The target is a DUF222 domain-containing protein from Streptosporangiales, possibly just one domain of it: MTYAELHALVEAADQNARRVVAQAALLLDLRGRQLSALRNTYPAWDIGHQGDPSGVLWWIAELRQPVTPELVAAGVSRMIRREDAIALAATLAWQTALLHTVRPVL

The starting binder is an antibody Fv: VH: EVQLQQSGPELVKPGASVKISCKTSGYTFKYNGLYWVKQSLGKSLEWIGGNIIEDDVTTYKQFFKGKATLTVDKSSSTAYMELRSLTSEDSAVYYCARVLDLRFGGMDFWGQGTSVTVSS VL: DIVMTQSQKFMSTSVGDRVSVTCKSSQNLFNDVAWYQQKPGQSPKALIYSAFARYSGVPDHFTGSGSGTDFTLTISNVQSADLAEYFCQQDFMYPYTFGGGTKLEIK

Structure prediction before any mutation:
Amino acid sequence: MTYAELHALVEAADQNARRVVAQAALLLDLRGRQLSALRNTYPAWDIGHQGDPSGVLWWIAELRQPVTPELVAAGVSRMIRREDAIALAATLAWQTALLHTVRPVL
Amino acid sequence: EVQLQQSGPELVKPGASVKISCKTSGYTFKYNGLYWVKQSLGKSLEWIGGNIIEDDVTTYKQFFKGKATLTVDKSSSTAYMELRSLTSEDSAVYYCARVLDLRFGGMDFWGQGTSVTVSS
Amino acid sequence: DIVMTQSQKFMSTSVGDRVSVTCKSSQNLFNDVAWYQQKPGQSPKALIYSAFARYSGVPDHFTGSGSGTDFTLTISNVQSADLAEYFCQQDFMYPYTFGGGTKLEIK
């Protein structure tokens, strides 16, 4: 390996590291915008993130009110866990429709 | 360490009732749900129902309504299942299981099982 | 109720092989599937939650995959200790339901 070849390898590694950092920043910004959009759209749910020991970052939604036997029977979940924001949004749309169809307990 | 300790084997006559206990330790009882599962000899697992302890909600598979009564004692961190009007079809191993500590979902810790045998 | 179908009730394999246990649901579950291992005379042991996530302490030769209606537990480099019955379970909605089980035999 020549001296010039070593320099090229080091420069390629540095440029790859810069690219990874830039991509991470864009992902964090997207995640923040998705979280805000979900929270604004589905206020009945407490929406956030949770990491697990295997390194998976979960998108979590917890119903802000306690569940009732009627809600459970209708298929309403107290907590929803999905791998990305789009999957969570699809579930929240369906779950919120269930909330609106169940008669309130007086 | 999370542990679910179930009460011992039951040998009973048809028409009797039994009450199985499930004492939990190593975690905060109210933050996880607790489910009960039936396993008849050579058969699959069947979810009976469970307690959503923090919300004071009990849920049952329809078939087990009227057969099983699920209760909890928060002061002793113990769940109970009472099975009544026992028949030979109720002979099985019964498990309690803690719901995943990421709130709800699968069952991450299981009791050792309680064998119930209803004599013919 | 959601039906969970494990079409293979028995599978026979050899140490070092790769085996895949399949599970099909009657409706879309997203990734709300768990997998359990039950060795003879023992209670079930949790392996996988959310279709692909391993519980702490579960060996990495167990891999969960799939979403929607088709789910797979893959056991790579099968070991004699993997002699057990494997169950899938949906936790998408009450009442929770299990597959019929797949018994893995090691030759």
């Amino acid at each position: 390996m020549t001296y010039a070849e070593l320099h090229a390898l080091v420069e390629a590694a540095d440029q790859n590291a810069r690219r990874v950092v830039a991509q991470a920043a864009l992902l964090l910004d997207l995640r923040g915008r998705q979280l805000s959009a979900l929270r604004n759209t589905y206020p009945a749910w407490d929406i956030g993130h949770q990491g697990d020991p295997s390194g998976v970052l979960w998108w979590i939604a917890e119903l802000r009110q306690p569940v009732t036997p009627e809600l459970v029977a209708a298929g309403v979940s107290r907590m929803i866990r999905r791998e990305d924001a789009i999957a969570l949004a699809a579930t929240l749309a369906w779950q919120t429709a269930l909330l609106h169809t169940v008669r309130p307990v007086l | 360490e999370v542990q679910l300790q179930q009460s011992g084997p039951e040998l009973v006559k048809p028409g009797a009732s039994v009450k199985i206990s499930c004492k939990t330790s190593g975690y905060t009882f109210k933050y996880n749900g607790l489910y009960w599962v039936k396993q008849s000899l050579g058969k699959s697992l069947e979810w009976i129902g469970g307690n959503i302890i923090e919300d004071d909600v009990t849920t049952y598979k329809q078939f087990f309504k009227g057969k099983a009564t699920l209760t909890v004692d928060k002061s002793s961190s113990t769940a109970y299942m009472e099975l009544r009007s026992l028949t030979s079809e109720d002979s099985a191993v019964y498990y309690c299981a803690r719901v995943l500590d990421l709130r709800f979902g699968g069952m991450d810790f299981w009791g050792q099982g309680t064998s119930v045998t209803v004599s013919s | 109720d959601i039906v969970m179908t494990q079409s293979q009730k028995f599978m026979s394999t050899s140490v070092g092989d790769r085996v895949s246990v399949t599970c099909k649901s009657s409706q879309n579950l997203f990734n709300d599937v768990a997998w359990y291992q039950q060795k003879p005379g023992q209670s079930p042991k949790a392996l996988i939650y959310s279709a692909f996530a391993r519980y702490s302490g579960v060996p990495d030769h167990f891999t969960g995959s799939g979403s929607g209606t088709d789910f797979t537990l893959t056991i790579s480099n099968v070991q004699s200790a993997d002699l057990a019955e494997y169950f899938c379970q949906q936790d998408f909605m009450y009442p929770y339901t299990f597959g019929g089980g797949t018994k893995l035999e090691i030759k």

The site spans strands carrying Q50, D52, W58, E62, M79, R81 and R82, loops carrying V67 and R78, and helices carrying V72, A87 and W94. Binder residues are marked VH or VL, unmarked residues are the target's, and numbering is sequential along each chain. Every structure and every effect on binding here is a computed prediction, not a measurement.

Would VH R103Y/VL D32P/VL F52L likely compromise the binder's hold on the target?

Result: Yes, the hold is predicted to loosen. In the starting design, VH R103 in CDR-H3 rests on M79, VL D32 in CDR-L1 forms a salt bridge with R82, and VL F52 in CDR-L2 covers V56, W58 and E83. The edits remove charges and shrink a hydrophobic surface, but the variant cannot be placed reliably, and no single edit can be blamed.

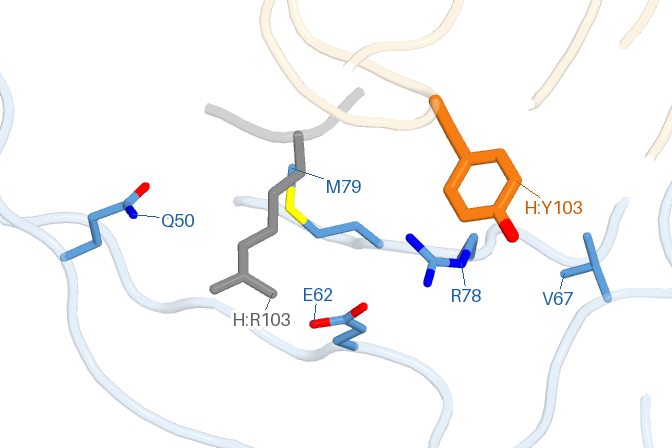
VH R103Y overlaid on the earlier pose near Q50, E62, V67, R78 and M79, with the old side chain gray, the new one orange and target residues blue. In every panel, a dashed line is a polar contact in that particular model; some don't hold up in repeat predictions, and the text doesn't count them.

What does VL Y94N do to the strength of the complex?

Result: It is predicted to weaken it. This CDR-L3 tyrosine lies against V72. The variant's pose is uncertain, but a small, polar asparagine is probably a poor substitute for a ring beside a hydrophobic valine.

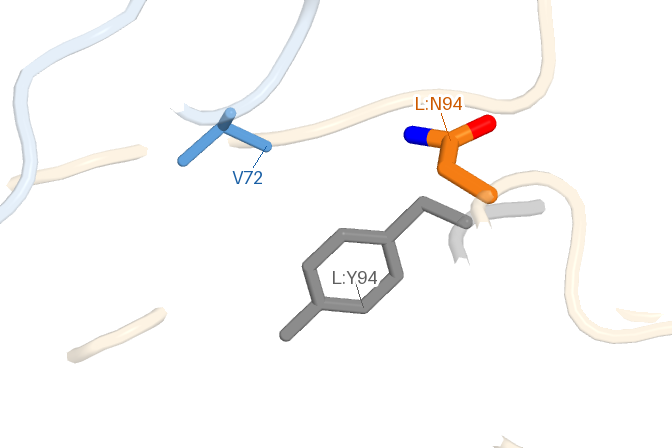
VL Y94N beside V72.

Does the VL Y49L variant show enhanced affinity over the running best?

Result: No, predicted affinity is diminished. This framework tyrosine hydrogen-bonds to D52. Leucine has neither its hydroxyl nor its flat ring, and with no dependable pose, this design alone cannot say which is missed.

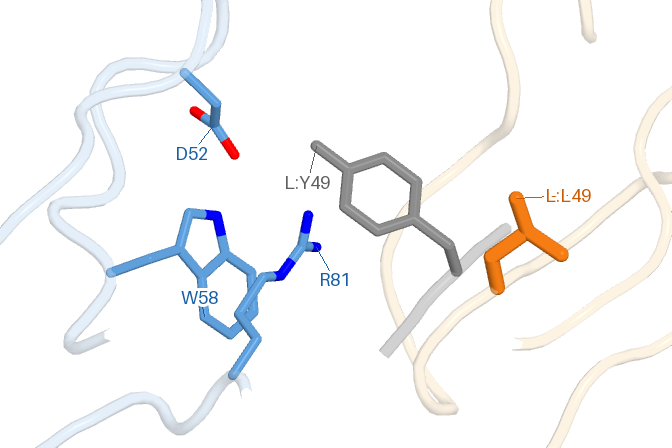
VL Y49L with D52, W58 and R81.

What's the verdict on VH D55F/L100I/R103N?

Result: Unfavourable, with weaker predicted binding. VH D55 in CDR-H2 pairs with R78 and sits against P66 and V67. In CDR-H3, VH L100 grazes R81 and VH R103 meets M79. Phenylalanine cannot keep the salt bridge, and asparagine lacks arginine's reach. Either might matter, but the new pose is unresolved.

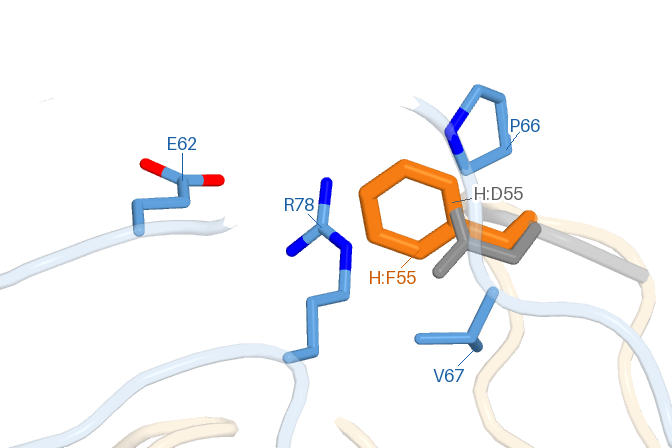
VH D55F overlaid on the earlier pose, with E62, P66, V67 and R78.

If the budget covers only variants that improve binding, does VH V57S/VL D32L/VL Y49G qualify?

Result: It doesn't; predicted binding goes down. VH V57 in CDR-H2 nestles among V67, T68, P69 and V72, a largely nonpolar patch that should suit valine better than serine. The other edits remove the VL side chains that pair with R82 and D52. No trustworthy pose emerges to separate these costs.

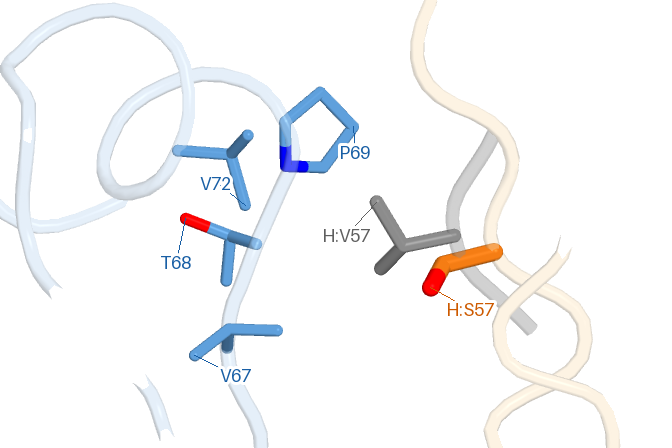
VH V57S overlaid on the earlier pose, with V67, T68, P69 and V72.

Does VH I52L give this binder better affinity than the running best has?

Result: Yes, better predicted affinity, and it becomes the running best. In CDR-H2, the isoleucine leans on V67, whereas the leucine only brushes V72. VH D55 also loses touch with P66, and VL M93 with W94. The contacts do not explain the gain, though leucine's different branching may let the loop settle more comfortably.

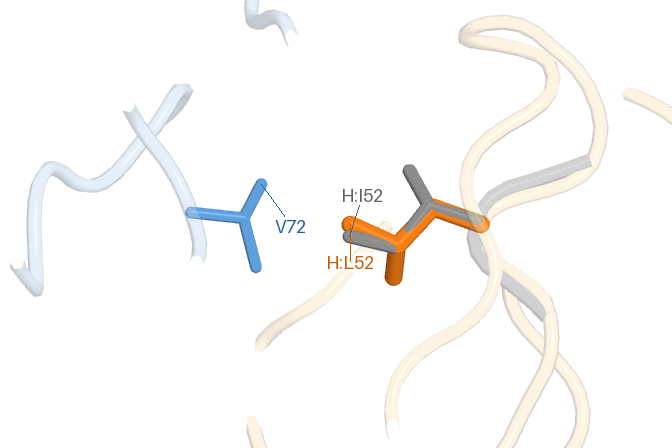
VH I52L near V72, with the earlier binder overlaid on the variant's pose.

Would VH D108A likely compromise the binder's hold?

Result: Unlikely; the hold is predicted to tighten greatly, and the edit is carried forward. Neither side chain at this CDR-H3 position has a lasting contact with the target. Elsewhere, VH Y31 gains a hydrogen bond to E62 and contact with M79, and VH R103 gains a hydrogen bond to Q50, while VH F104 leaves M79. The effect looks indirect: removing the charge may change how CDR-H3 sits.

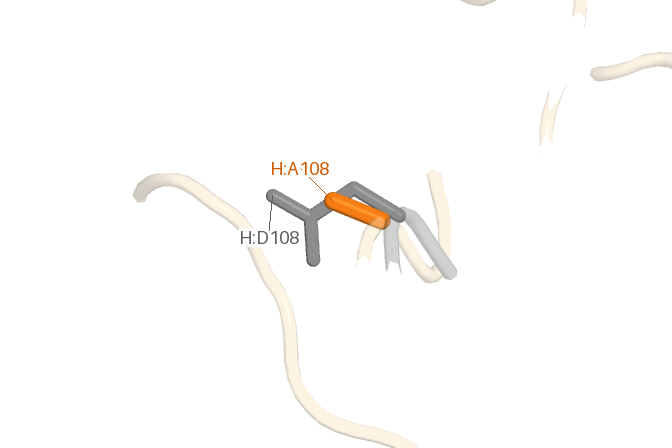
VH D108A, with no target residue close enough to draw.

What does VL M93Q do to the strength of the complex?

Result: Nothing notable is predicted, so the methionine stays. In the running best, this CDR-L3 residue is back against W94, while the more polar glutamine finds no steady partner. That contact apparently contributes little.

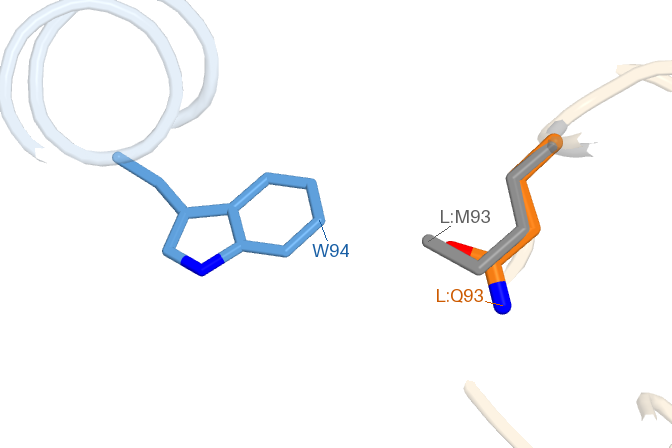
VL M93Q beside W94.

Does the VH G33A/VL F30Y/VL Y49F variant show enhanced affinity over the running best?

Result: Yes, predicted affinity is enhanced, and all three edits are carried forward. VH position 33 in CDR-H1 has no stable target contact before or after. In CDR-L1, VL Y30 keeps the phenylalanine's contacts with R82 and A87 but loses A90, and neighbouring VL N31 now meets W58. VL F49 gives up the hydrogen bond to D52 yet still rests against it. Since leucine fared worse there, the ring may matter more than the hydroxyl. The gain cannot be assigned to any one edit.

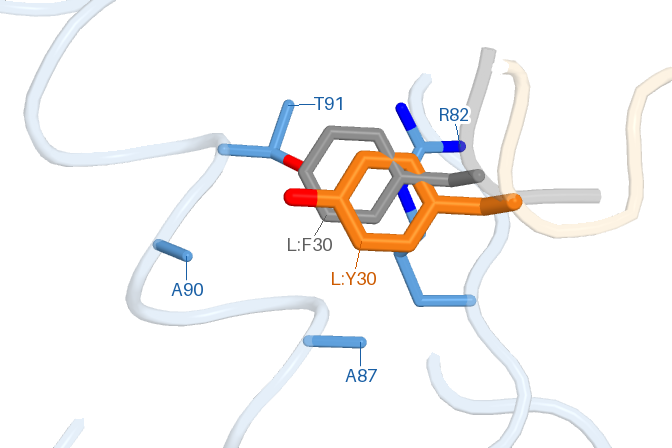
VL F30Y with R82, A87, A90 and T91.

What's the verdict on VH Y31L/VH D55G/VL Y30F?

Result: Unfavourable, with much weaker predicted binding. Leucine cannot make the hydrogen bond from VH Y31 in CDR-H1 to E62, and glycine cannot replace the salt bridge from VH D55 to R78. VL Y30F restores the original ring beside R82 and A87. The lost polar pairings are plausible causes, but there is no reliable pose to check.

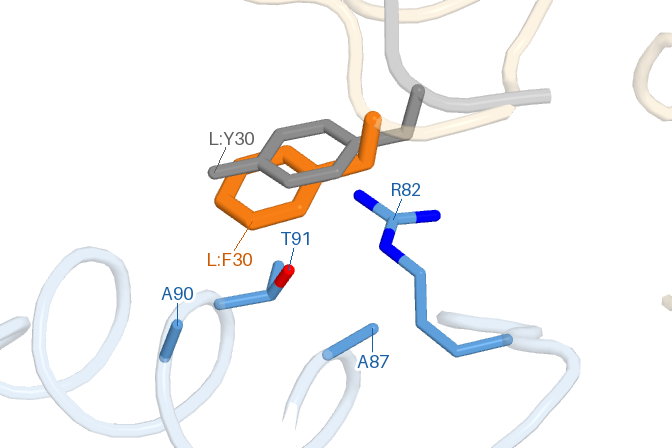
VL Y30F with R82, A87, A90 and T91.

On a budget reserved for improved binders, does VH G105V qualify?

Result: It doesn't; predicted binding drops sharply. Glycine and valine both just graze R81 from CDR-H3, and VH Y31 loses contact with M79. That seems too little to explain the drop. Glycine allows backbone shapes that branched valine resists, so the loop may depend on that freedom.

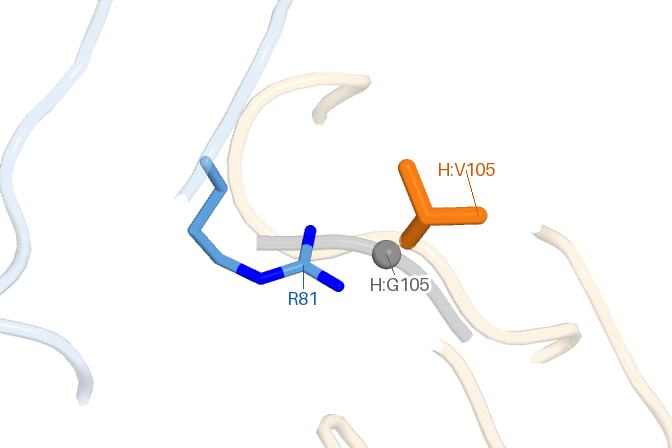
VH G105V beside R81.

Does VH F104Y give this binder better affinity than the running best has?

Result: No, poorer predicted affinity. The CDR-H3 phenylalanine lies across Q50, D52 and P53, and its backbone hydrogen-bonds to R81. Tyrosine touches and hydrogen-bonds to Q50 but gives up the rest. VH R103 also loses its hydrogen bond to Q50 and its contact with I60, and VL D91 loses its salt bridge with R81. The added hydroxyl seems to displace a well-seated ring and unsettle the surrounding network.

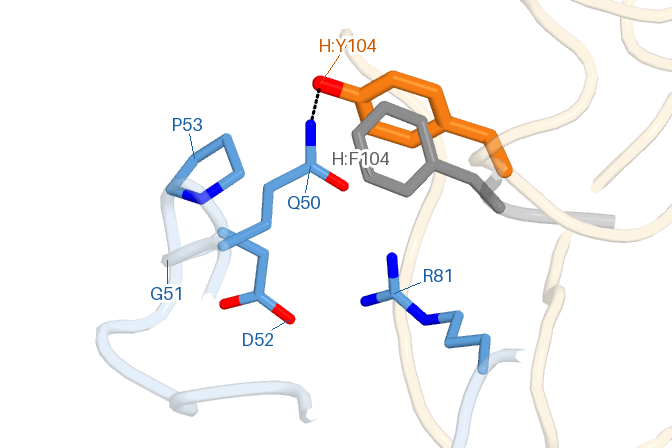
VH F104Y with Q50, G51, D52, P53 and R81.

Would VH Y31H/L52I/F104I likely compromise the binder's hold?

Result: Yes, the hold is predicted to loosen severely. VH H31 keeps the hydrogen bond to E62 but no longer reaches M79. VH I52, like the leucine, only skims V67 and V72. VH I104 loses the ring's contacts with Q50, D52 and P53 and the backbone bond to R81, and VL N31 leaves W58. The changes are most extensive at VH position 104, although that edit is not tested alone.

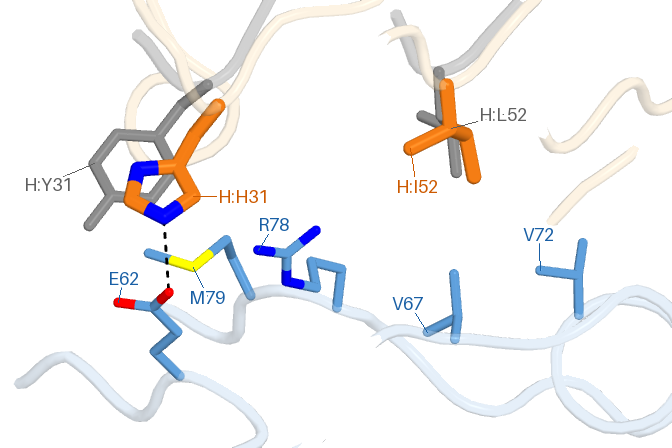
VH Y31H/L52I with E62, V67, V72, R78 and M79.

What does VH D55Y do to the strength of the complex?

Result: It is predicted to weaken it greatly. The aspartate sits against V67 and pairs with R78, while the tyrosine variant has no convincing pose. This edit isolates the position. Designs with bulky phenylalanine or tiny glycine here also fared worse, so the missing negative charge is the simplest shared explanation.

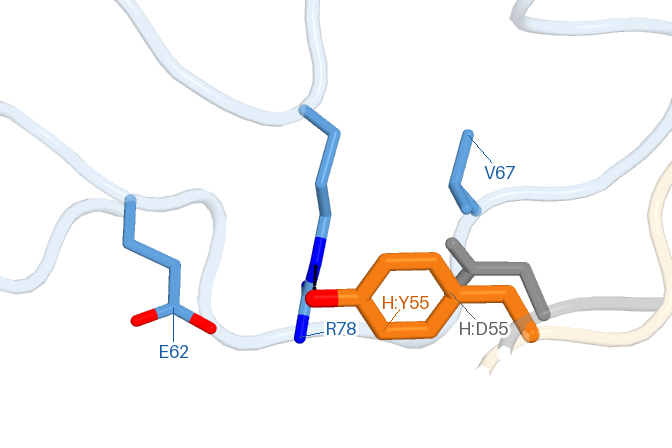
VH D55Y with E62, V67 and R78.

Does the VL F92Q variant show enhanced affinity over the running best?

Result: No, predicted affinity is diminished. The CDR-L3 phenylalanine rests against W94, whereas glutamine makes only glancing contact with S77 and R82. VH D55 and VH V57 also slip away from V67. The aromatic pairing with tryptophan may help steady the whole Fv.

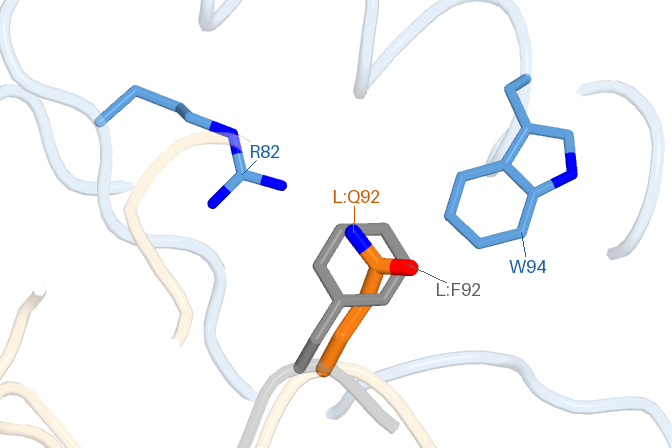
VL F92Q with R82 and W94.

What's the verdict on VL Y30G/F92V/M93L?

Result: Unfavourable, with far weaker predicted binding. Glycine removes the ring that covers R82 and A87, while valine and leucine replace the CDR-L3 side chains that meet W94. The variant cannot be positioned with confidence. Because VL position 93 tolerated glutamine, the lost rings are the likelier causes.

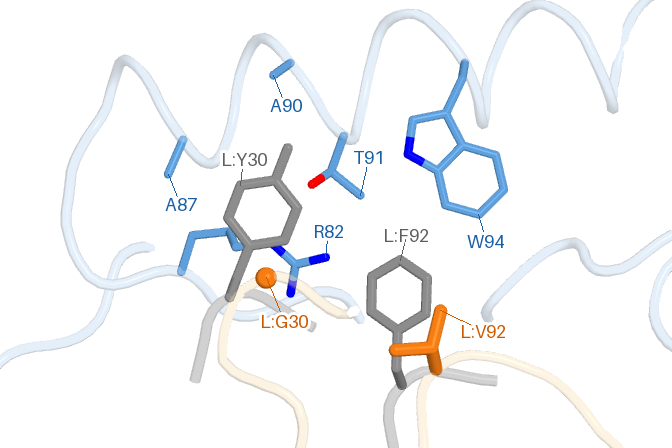
VL Y30G/F92V with R82, A87, A90, T91 and W94.

With room in the budget only for stronger binders, does VL D32V/S50Y/A53L qualify?

Result: It doesn't; predicted binding falls steeply. In the running best, VL D32 forms salt bridges with R81 and R82. In CDR-L2, VL S50 touches W58 and hydrogen-bonds to R81, and VL A53 sits at the fringe of D52 and S54. Valine removes the arginines' acidic partner, and the larger side chains may crowd the strands, but the pose is too uncertain to tell.

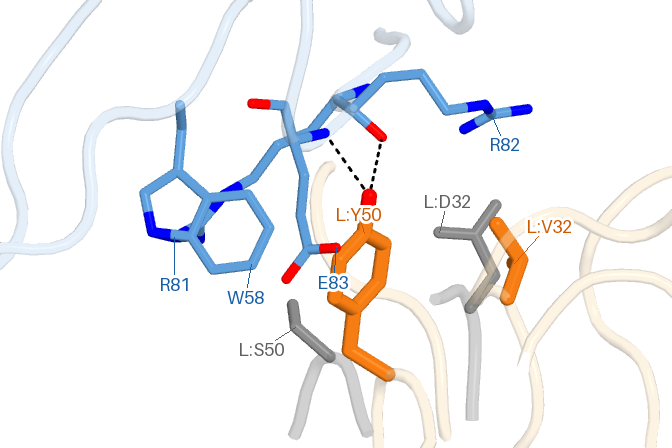
VL D32V/S50Y with W58, R81, R82 and E83.

The best design overall carries VH G33A/I52L/D108A and VL F30Y/Y49F. It is predicted to bind far better than the start, with moderate confidence in the modelled interface: VH: EVQLQQSGPELVKPGASVKISCKTSGYTFKYNALYWVKQSLGKSLEWIGGNLIEDDVTTYKQFFKGKATLTVDKSSSTAYMELRSLTSEDSAVYYCARVLDLRFGGMAFWGQGTSVTVSS VL: DIVMTQSQKFMSTSVGDRVSVTCKSSQNLYNDVAWYQQKPGQSPKALIFSAFARYSGVPDHFTGSGSGTDFTLTISNVQSADLAEYFCQQDFMYPYTFGGGTKLEIK

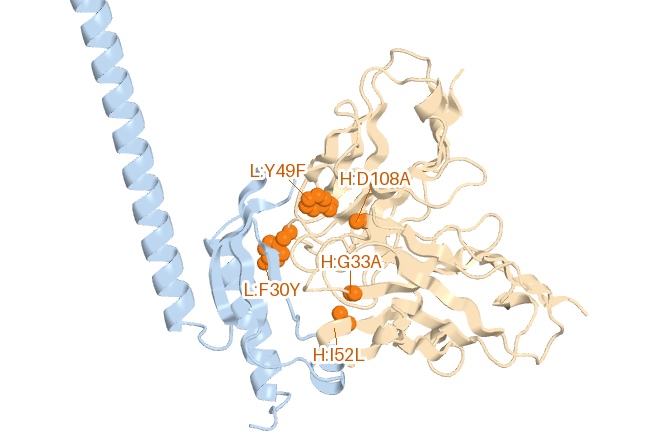
The whole final complex, with the target pale blue, the binder pale orange and the side chains that differ from the start as orange spheres.

Against this target, the predictions favour acidic partners for the arginines: VH E54 and VH D55 for R78, VL D32 for R81 and R82, and VL D91 for R81. The evidence is clearest for VH D55, since VL D32 changes only alongside other edits and the other two are never varied.

They also favour aromatic rings: VH F104 over Q50, D52 and P53, VL F92 against W94, VL Y94 against V72, and VL F49 beside D52. With less direct support, they favour keeping VH Y31 at E62 and M79, VH R103 at Q50, I60 and M79, a ring at VL position 30, VL F52 and the small VL S50 at W58, and nonpolar VH V57 near V67. Residues with little or no target contact matter too, with leucine preferred at VH position 52, glycine at 105 and alanine at 108, while VL position 93 tolerates glutamine.

The modelled outcomes argue against removing the acids that face the arginines, trading interface rings for smaller side chains, adding a hydroxyl to VH F104, or putting a branched residue in place of VH G105.